Review of a minibinder against a Halobacteriovorax marinus hydrolase

The binder covers a largely hydrophobic surface on a hydrolase from Halobacteriovorax marinus, made up of beta strands, the face of a neighbouring helix and a rim of loops bearing charged residues. The binder has 68 residues. Its two helices lie against this surface, and its C-terminal strand pairs with a target strand on either side. All structures and binding outcomes described here are computed, and none is measured.

Target sequence: MDGTLIDTELHHAKALRRTLDHFNVERDSSSEDLKKRFQGVADDKVFEFYKKELNTSVQKFLEIKNQKVIDIIDSEKEIITKEIRNLLQSLKLMGLRISLITASERKVTEFILQKEKVKELFDLVLTREDSTETKPSPRPYLDALNFYKITTKEAFIFEDSPTGLEAARASEIPFAKVTWFSNRA

Starting binder sequence: MSDDDDDGLLELVPALALAKEVAEFLRKFFEDEGPDDVEEVVVKLKEIMAKLKKKGGSPNPDLVIAIA

In silico complex, binder last:
């Protein structure tokens, strides 16, 4: 989702900085440094990295971060570009099934899909909560194959993140690295 | 069936065979980090699907696109 469907890695990094501030974590990391370090990483793994300093439960950390992400994104007019909307619609018109496989939490994911009115374009949405393991484990992608009762040769992955590309490679599903939002530098 | 019509033989190719062909073409297309523009991806996909339909591909292949 983030970095592939929508240009939101910085929104997540800003939310993470605000969440760390909420819990008085004073590490001198900019939102840009947090973006570079944690893009594509599930938030419960980010919690584990800061666990010694947070003095809170993972559940409370996720609750606070999810709300800060939602608040930042809710202030945006539109986060899915017309080009991405056309891609999704074109895939549906071609008779292809579309799955969203994200390391993001369901609350954030569902908020975005509803706000942008694209939820019905996806035949499957798997979030962090849906798999026993997160990227770079291939588990999220293998869970999608099991849902559809298909082989690795009947799917194709678009991925942008280092952890996601490792997961895709380990799944043995054909994939492409996409740079739709990263080549703008 | 005429060359201008795409209705008559689209169901003759097994869905699995079509899915593999689309997946393989997409892998080759993106091997060198293909176009940065999403619209070029859409144009190319339409061209692939049109060519595969003329070879008797299904209009509804059992191919799943996973977006990260």
């Amino acid at each position: 989702m983030d970095g592939t469907l929508i240009d939101t890695e910085l929104h997540h990094a800003k939310a993470l900085r605000r969440t760390l501030d909420h819990f008085n974590v004073e590490r001198d990391s900019s939102s840009e440094d947090l973006k570079k370090r944690f893009q594509g990483v599930a938030d419960d793994k980010v919690f584990e990295f800061y666990k010694k300093e947070l003095n809170t439960s993972v559940q409370k950390f996720l609750e606070i971060k999810n709300q800060k992400v939602i608040d930042i994104i809710d202030s945006e007019k539109e986060i899915i570009t017309k080009e991405i909307r056309n891609l999704l619609q074109s895939l549906k018109l071609m008779g292809l099934r579309i799955s969203l496989i994200t390391a993001s939490e369901r609350k954030v994911t569902e908020f975005i899909l509803q706000k942008e009115k694209v939820k019905e374009l996806f035949d499957l949405v798997l979030t962090r909560e849906d798999s026993t393991e997160t990227k770079p484990s291939p588990r999220p992608y293998l869970d999608a194959l099991n849902f559809y009762k298909i082989t690795t040769k009947e799917a194709f992955i678009f991925e942008d993140s280092p952890t996601g590309l490792e997961a895709a490679r380990a799944s043995e599903i054909p994939f492409a690295k996409v740079t739709w939002f990263s080549n703008r530098a | 069936m005429s060359d201008d019509d795409d209705d008559g033989l689209l169901e003759l190719v097994p869905a699995l065979a079509l899915a593999k062909e689309v997946a393989e073409f997409l892998r080759k297309f993106f091997e060198d980090e293909g176009p940065d523009d999403v619209e070029e991806v859409v144009v190319k996909l339409k061209e692939i699907m049109a060519k595969l339909k003329k070879k008797g591909g299904s209009p509804n292949p059992d191919l799943v696109i996973a977006i990260a």

At the start, binder residues 63 to 68 make backbone hydrogen bonds with target segments Arg97 to Ile101 and Glu154 to Phe158. The binder's first helix covers target Glu154, Phe156 and Pro174, and its second covers target Leu87 and Met94. Edits always name binder residues, and each trial is made on and compared with the baseline, the best design so far.

In trial 1, p.Val41Ile + p.Leu45Lys within the binder's second helix is predicted to disfavor binding. In the baseline, Val41 grazes target Leu87 and Trp180, and Leu45 rests on target Met94. The variant cannot be placed reliably, so its contacts are unknown. A lysine charge on a nonpolar patch is a plausible cost, but the edits are not separated. Both are dropped.

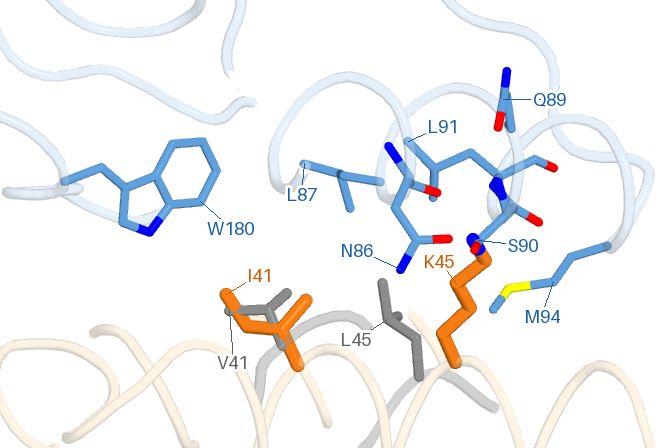
The p.Val41Ile + p.Leu45Lys variant is laid onto the baseline pose near target Leu87, Met94 and Trp180, with old side chains gray, new ones orange and target residues blue. These views use one predicted model apiece and draw its polar contacts as dashes; the description keeps to bonds found in a majority of the models.

In trial 2, introducing p.Ala23Gly + p.Glu33Ile is expected to lower binding. Ala23, in the first helix, lightly touches target Lys153, Ala155, Phe156 and Pro174, while loop residue Glu33 has no lasting contact. No dependable pose emerges for the variant. Glycine may destabilize the helix, though the contacts do not establish a cause. The baseline stays.

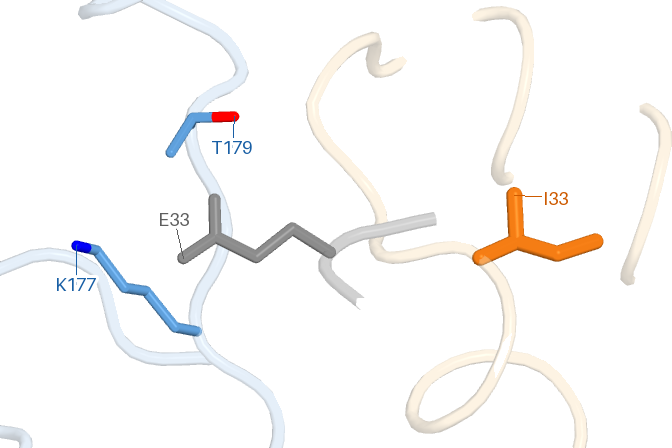
The p.Glu33Ile edit is shown near target Lys177 and Thr179, with the variant laid onto the baseline pose.

In trial 3, p.Asn60Lys + p.Ile67Thr + p.Ala68Lys is a predicted loss for binding. Loop residue Asn60 only brushes target Gly95, but Ile67 sits against target Thr4, Leu5 and Ile98, and Ala68 makes backbone hydrogen bonds with target Met1 and Phe158. The variant's placement is uncertain. Added polarity and bulk at the strand's end may interfere with pairing, although no single edit can be blamed. None is kept.

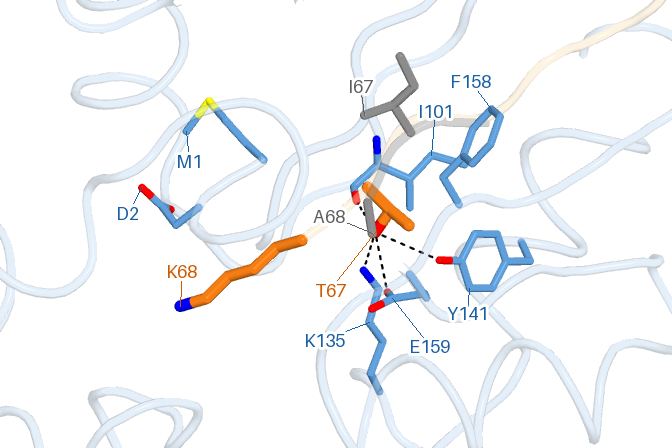
The edits p.Ile67Thr + p.Ala68Lys are shown with target Met1, Ile101, Tyr141, Phe158 and Glu159.

In trial 4, the p.Glu39Met variant is predicted to bind about as strongly as the baseline. Glu39, in the second helix, lies against target Glu83 and hydrogen-bonds to target Asn86. Methionine touches both without the hydrogen bond, and binder Val42 gains contact with target Ser90. The new packing may offset the lost bond. Glu39 stays.

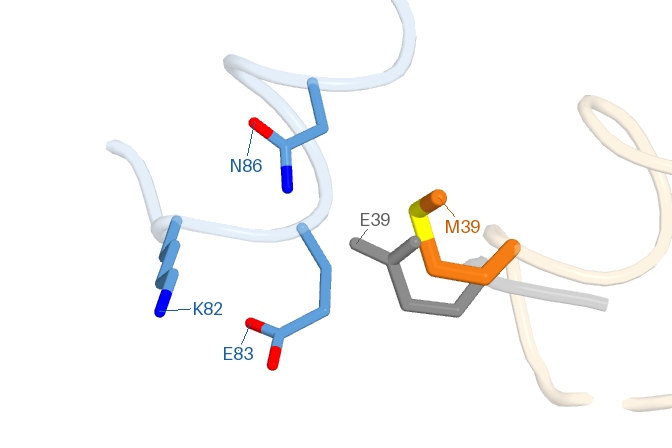
The p.Glu39Met edit is shown with target Lys82, Glu83 and Asn86.

For p.Leu16Arg, in trial 5, the model expects binding to rise. Leu16, in the first helix, lies against target Glu154 but cannot complement its charge. Arginine keeps that contact and adds a salt bridge, which probably explains the gain even though binder Glu39 loses its hydrogen bond to target Asn86. This variant becomes the baseline.

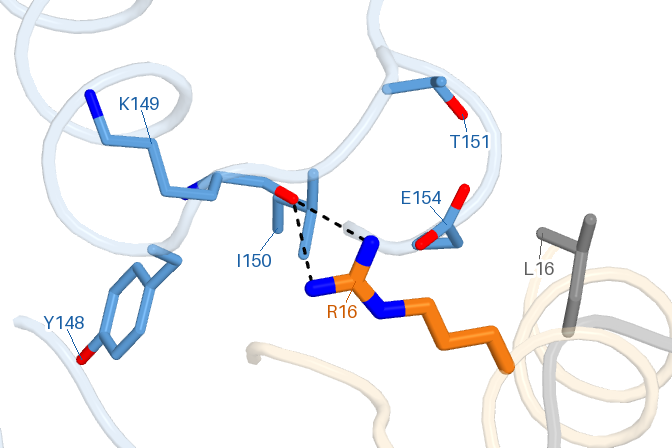
The p.Leu16Arg edit is shown with target Lys149, Ile150 and Glu154.

According to the prediction for trial 6, the p.Ala66Ile variant binds better than the baseline. Strand residue Ala66 contacts target Tyr141 and Ile157. Isoleucine also reaches target Ile101 and preserves the backbone pairing with target Phe156 and Phe158. Nearby, binder Ala68 gains target Tyr141, while binder Asn60 and Leu63 lose target Gly95 and Leu96, respectively. A beta-branched side chain suits a strand and probably fills this space better. The edit is carried forward.

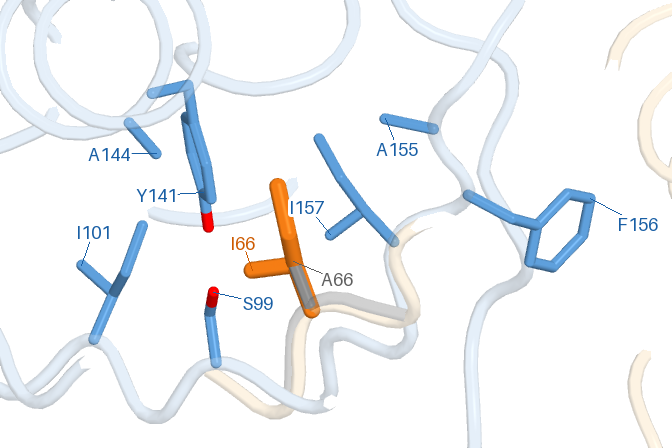
The p.Ala66Ile edit is shown with target Ile101, Tyr141 and Ile157.

In trial 7, p.Lys46Gln + p.Ile67Leu within the binding region is computed to favor binding. Position 46, in the second helix, touches target Met94 before and after. At position 67, packing moves from target Ile98 and Leu100 to Thr4 and Phe158, with the backbone bonds intact. Binder Phe30, Val41 and Leu45 gain contacts with target Phe158, Trp180 and Leu96, respectively. This suggests closer seating overall, which cannot be credited to either edit alone. Both enter the baseline.

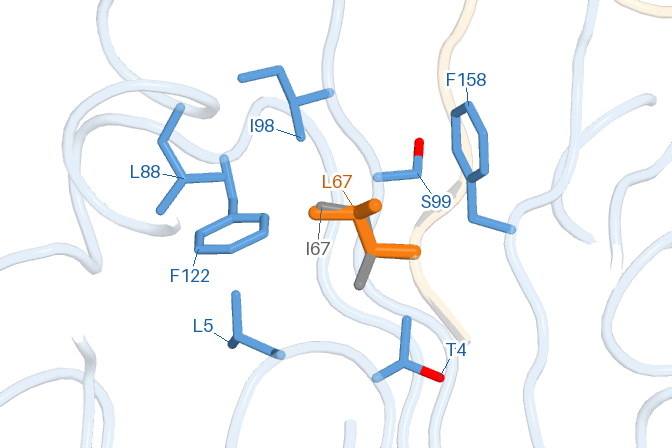
The p.Ile67Leu edit is shown with target Thr4, Ile98 and Phe158.

In trial 8, introducing p.Leu45Ala is predicted to lower binding sharply. Leu45 spans target Met94 and Leu96, and with alanine the binder has no reliable placement. A methyl group is probably too short to anchor the second helix on this hydrophobic patch. Leu45 is retained.

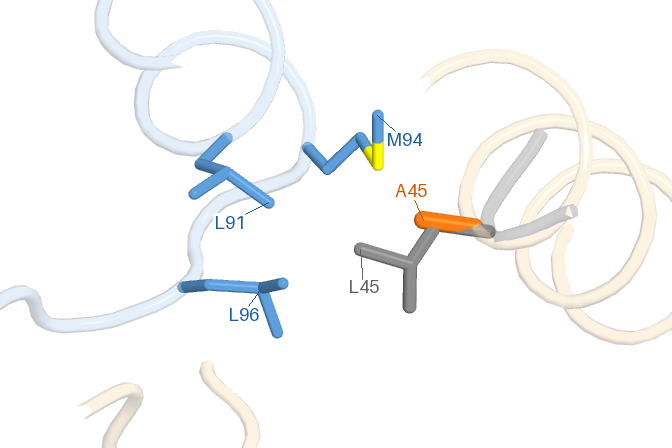
The p.Leu45Ala edit is shown with target Leu91, Met94 and Leu96.

In trial 9, p.Leu45Ile is modelled as roughly binding-neutral. Isoleucine keeps the contact with target Met94 and gives up the one with target Leu96. Set beside the alanine result, this suggests that leucine-sized hydrophobic bulk matters more than the exact branching. The baseline is unchanged.

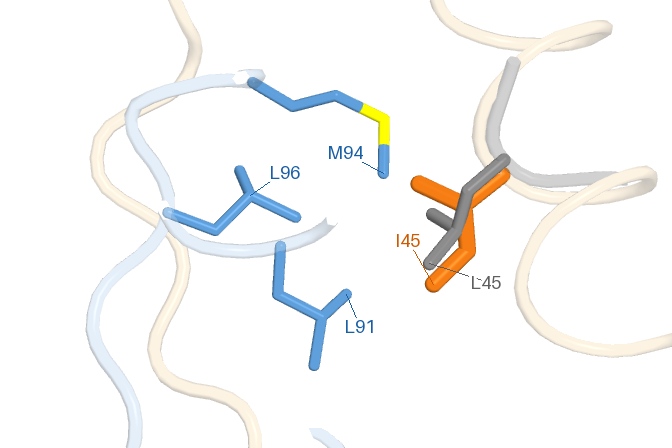
The p.Leu45Ile edit is shown with target Leu91, Met94 and Leu96.

In trial 10, the p.Gln46Arg + p.Ile66Thr variant is expected to bind about as strongly as the baseline. Arginine, like glutamine, lies on target Met94. Threonine keeps isoleucine's contacts with target Ile101, Tyr141 and Ile157 and adds target Ser99. It is also beta-branched, so shape may count for more than hydrophobicity at position 66. Neither edit is adopted.

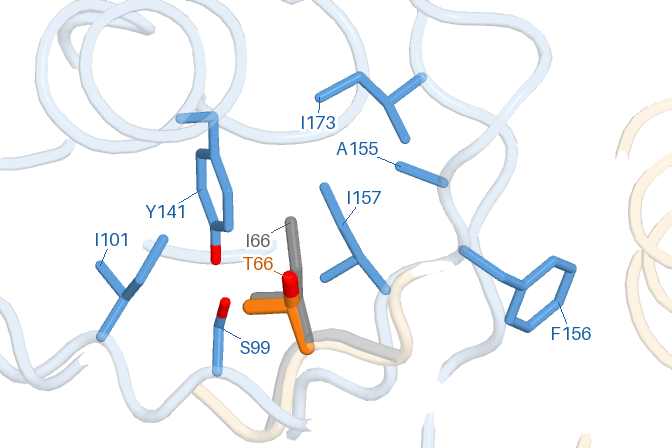
The p.Ile66Thr edit is shown with target Ser99, Ile101, Tyr141 and Ile157.

For p.Arg16Met + p.Asp62Tyr + p.Ile66Leu, in trial 11, the model expects binding to fall steeply. Position 16 loses its salt bridge to target Glu154 and its hydrogen bond to the backbone of target Lys149. Loop position 62 loses its salt bridge to target Arg97, and both replacements make only glancing contact. Leu66 trades target Ile101 for Ala144 and Ala155. The lost charge pairs are a likely cause, but the altered strand packing may contribute. All three edits are discarded.

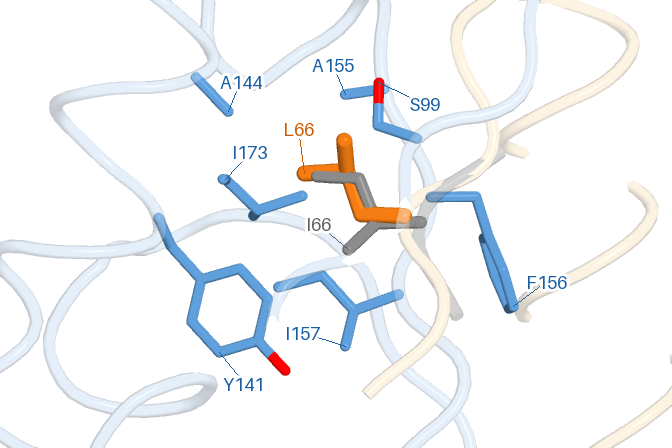
The p.Ile66Leu edit is shown with target Tyr141, Ala144, Ala155 and Ile157.

According to the prediction for trial 12, the p.Ala68Gly variant binds much like the baseline. The terminal residue stops touching target Tyr141 and Glu159 but keeps its backbone hydrogen bonds to target Met1, Thr4 and Phe158. Its contribution therefore seems to come mostly from the main chain. Ala68 stays.

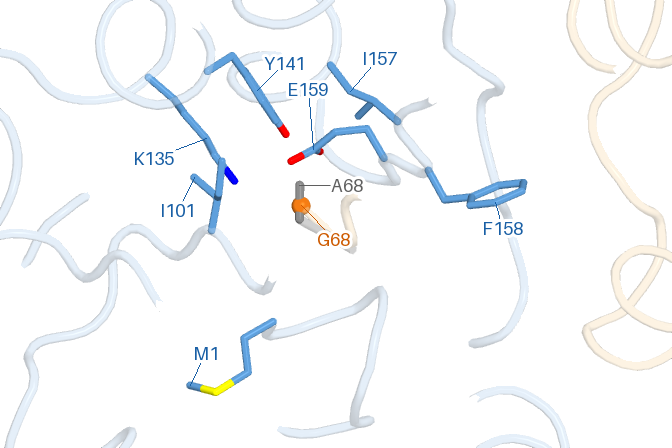
The p.Ala68Gly edit is shown with target Met1, Tyr141, Phe158 and Glu159.

In trial 13, p.Leu26Ile + p.Leu67Asp within the binding region is predicted to disfavor binding strongly. In the baseline, first-helix residue Leu26 rests on target Phe156, and Leu67 on target Thr4 and Phe158. The variant yields no trustworthy pose. Burying a carboxylate in nonpolar surroundings is probably costly, though the helix edit may share the blame. Neither is kept.

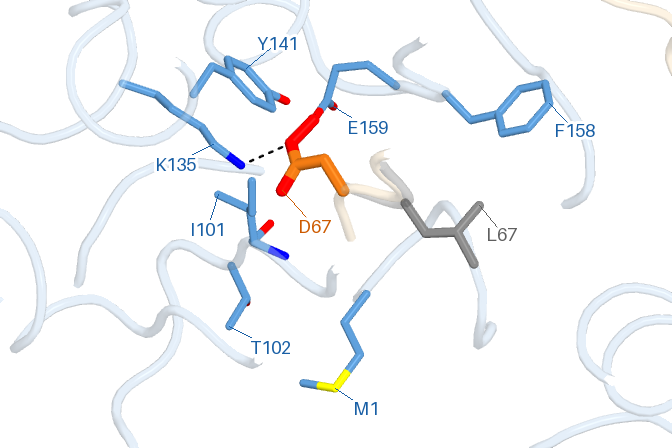
The p.Leu67Asp edit is shown with target Met1, Ile101, Tyr141 and Phe158.

In trial 14, introducing p.Pro35Ala + p.Val42Ala + p.Leu45Phe is expected to lower binding. Loop position 35 exchanges packing against target Phe158, Val178 and Trp180 for a backbone hydrogen bond to that tryptophan. Val42 sits on target Leu87 and Ser90, whereas alanine only skims the surface. Phe45 keeps target Met94 and Leu96 and adds Leu91 and Phe158, but binder Val41 loses target Trp180. Redistributing bulk along the second helix may spoil its fit, though the effects are not separable. The baseline stands.

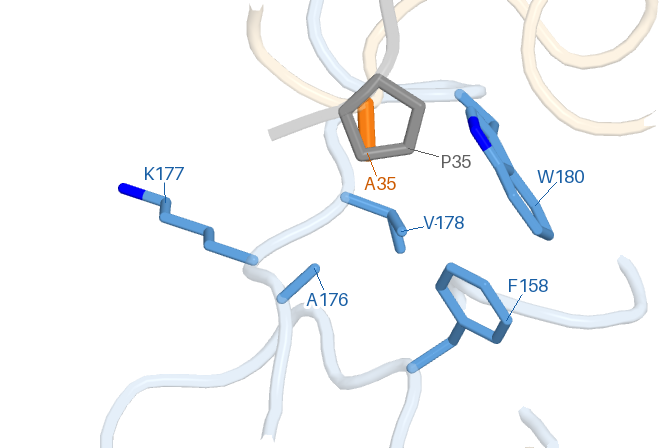
The p.Pro35Ala edit is shown with target Phe158, Val178 and Trp180.

In trial 15, p.Pro35Ala + p.Lys44Ala + p.Lys54Arg is a predicted gain for binding. Ala35 gives up proline's contacts with target Phe158 and Val178, still touches target Trp180, and hydrogen-bonds through its backbone to target Lys177, Thr179 and Trp180. Binder Asp36 also gains a hydrogen bond to target Thr179. Replacing proline frees a backbone NH, which may help the loop pair. Second-helix positions 44 and 54 have no persistent target contact before or after, but could act indirectly, so the gain belongs to the set. All three are carried forward.

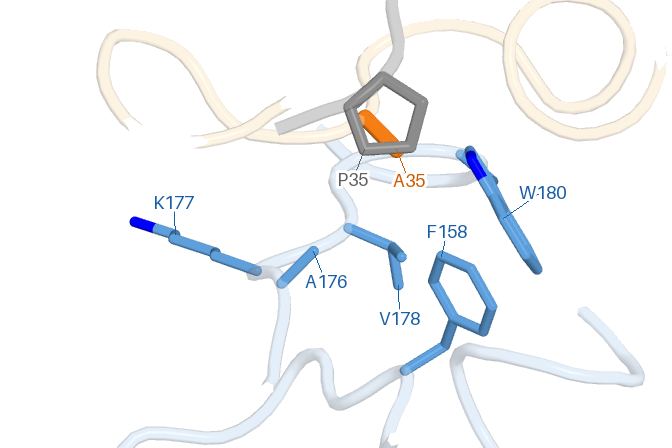
The p.Pro35Ala edit is shown with target Lys177, Val178 and Trp180.

In trial 16, the p.Val41Ala + p.Met49Gln variant is predicted to bind less strongly. Val41 contacts target Leu87, Phe158 and Trp180, of which alanine retains only Phe158. Met49 covers target Met94 and Leu96, whereas glutamine scarcely reaches Met94. Both edits thin the second helix's hydrophobic face, and either could explain the loss. They are dropped.

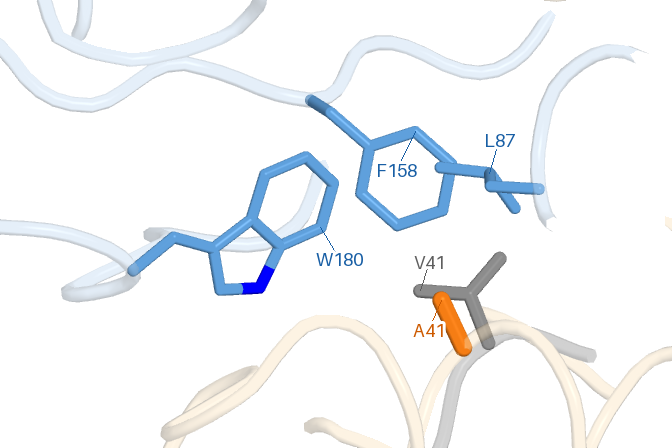
The p.Val41Ala edit is shown with target Leu87, Phe158 and Trp180.

For p.Leu67Lys, in trial 17, the model expects binding to fall sharply. The backbone bonds to target Ser99 and Ile101 survive, but the side chain moves from target Ile98 and Phe158 to Thr4 and Leu88. Binder Ala35 also loses its bond to target Lys177 and its packing on target Trp180. This lone edit suggests that strand pairing cannot make up for a charge in the hydrophobic pocket. Leu67 stays.

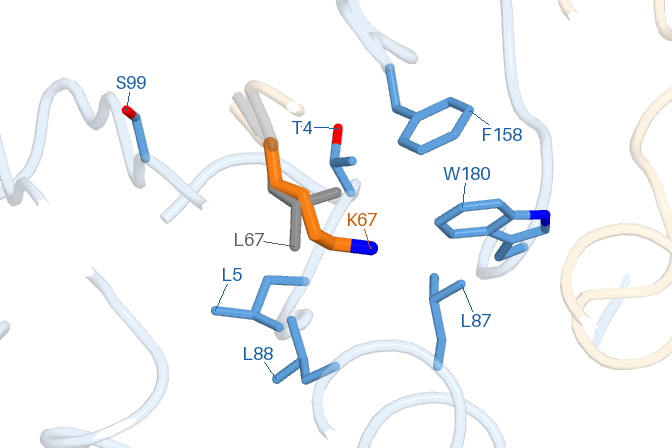
The p.Leu67Lys edit is shown with target Thr4, Leu88, Ser99 and Phe158.

According to the prediction for trial 18, the p.Arg27Asp variant binds about as well as the baseline. Both side chains touch target Pro174 from the first helix, and neither forms a salt bridge with the target, which may be why reversing the charge matters little. Binder Ala35 loses its packing on target Trp180 without evident cost. The edit is not adopted.

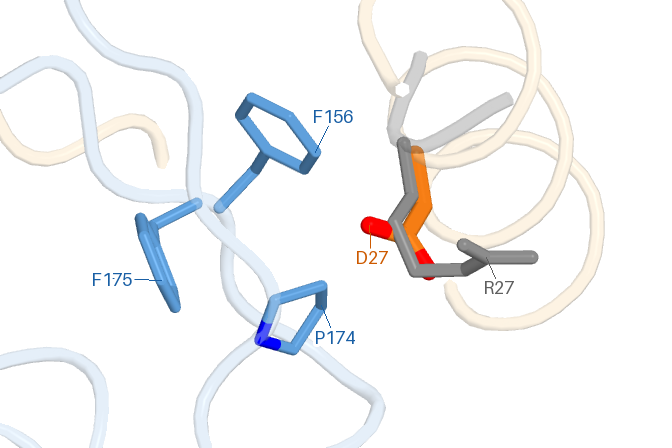
The p.Arg27Asp edit is shown with target Phe156, Pro174 and Phe175.

The best design overall is the baseline from trial 15, which is predicted to bind far better than the start and has a confidently modelled interface. It carries p.Leu16Arg + p.Pro35Ala + p.Lys44Ala + p.Lys46Gln + p.Lys54Arg + p.Ala66Ile + p.Ile67Leu.

Final binder sequence: MSDDDDDGLLELVPARALAKEVAEFLRKFFEDEGADDVEEVVVALQEIMAKLKRKGGSPNPDLVIILA

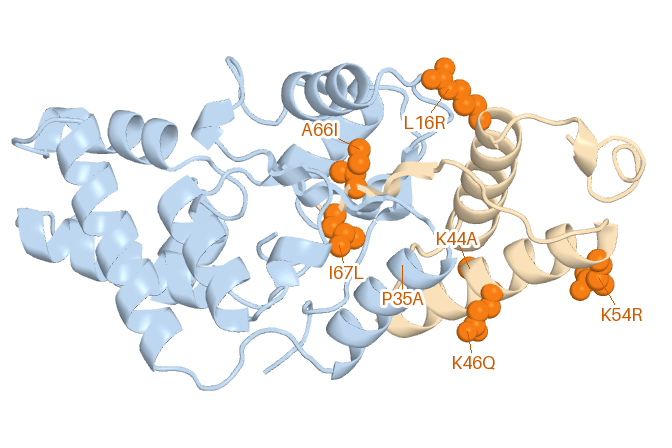
The whole final complex is shown with the target pale blue, the binder pale orange and the side chains that differ from the start as orange spheres.

The predictions favor a binder whose residues 63 to 68 pair with the target strands on both sides. They favor an aliphatic side chain such as leucine at binder position 67, a beta-branched one at 66, and a small residue at 68. Along the second helix they favor medium-sized hydrophobic side chains, with Val41, Val42, Leu45 and Met49 covering target Leu87, Met94 and Leu96, and isoleucine an acceptable substitute at 45. At the rim they favor binder Arg16 opposite target Glu154. Combined edits also support, less directly, binder Asp62 opposite target Arg97 and a loop at 35 whose backbone can bond to target Lys177 and Thr179. Binder positions 27, 39 and 46 tolerate the substitutions tried. The changes to avoid are a charge at 67 and a shortened side chain at 45, and probably also lysine at 45, a thinner hydrophobic face on the second helix and the loss of the rim salt bridges.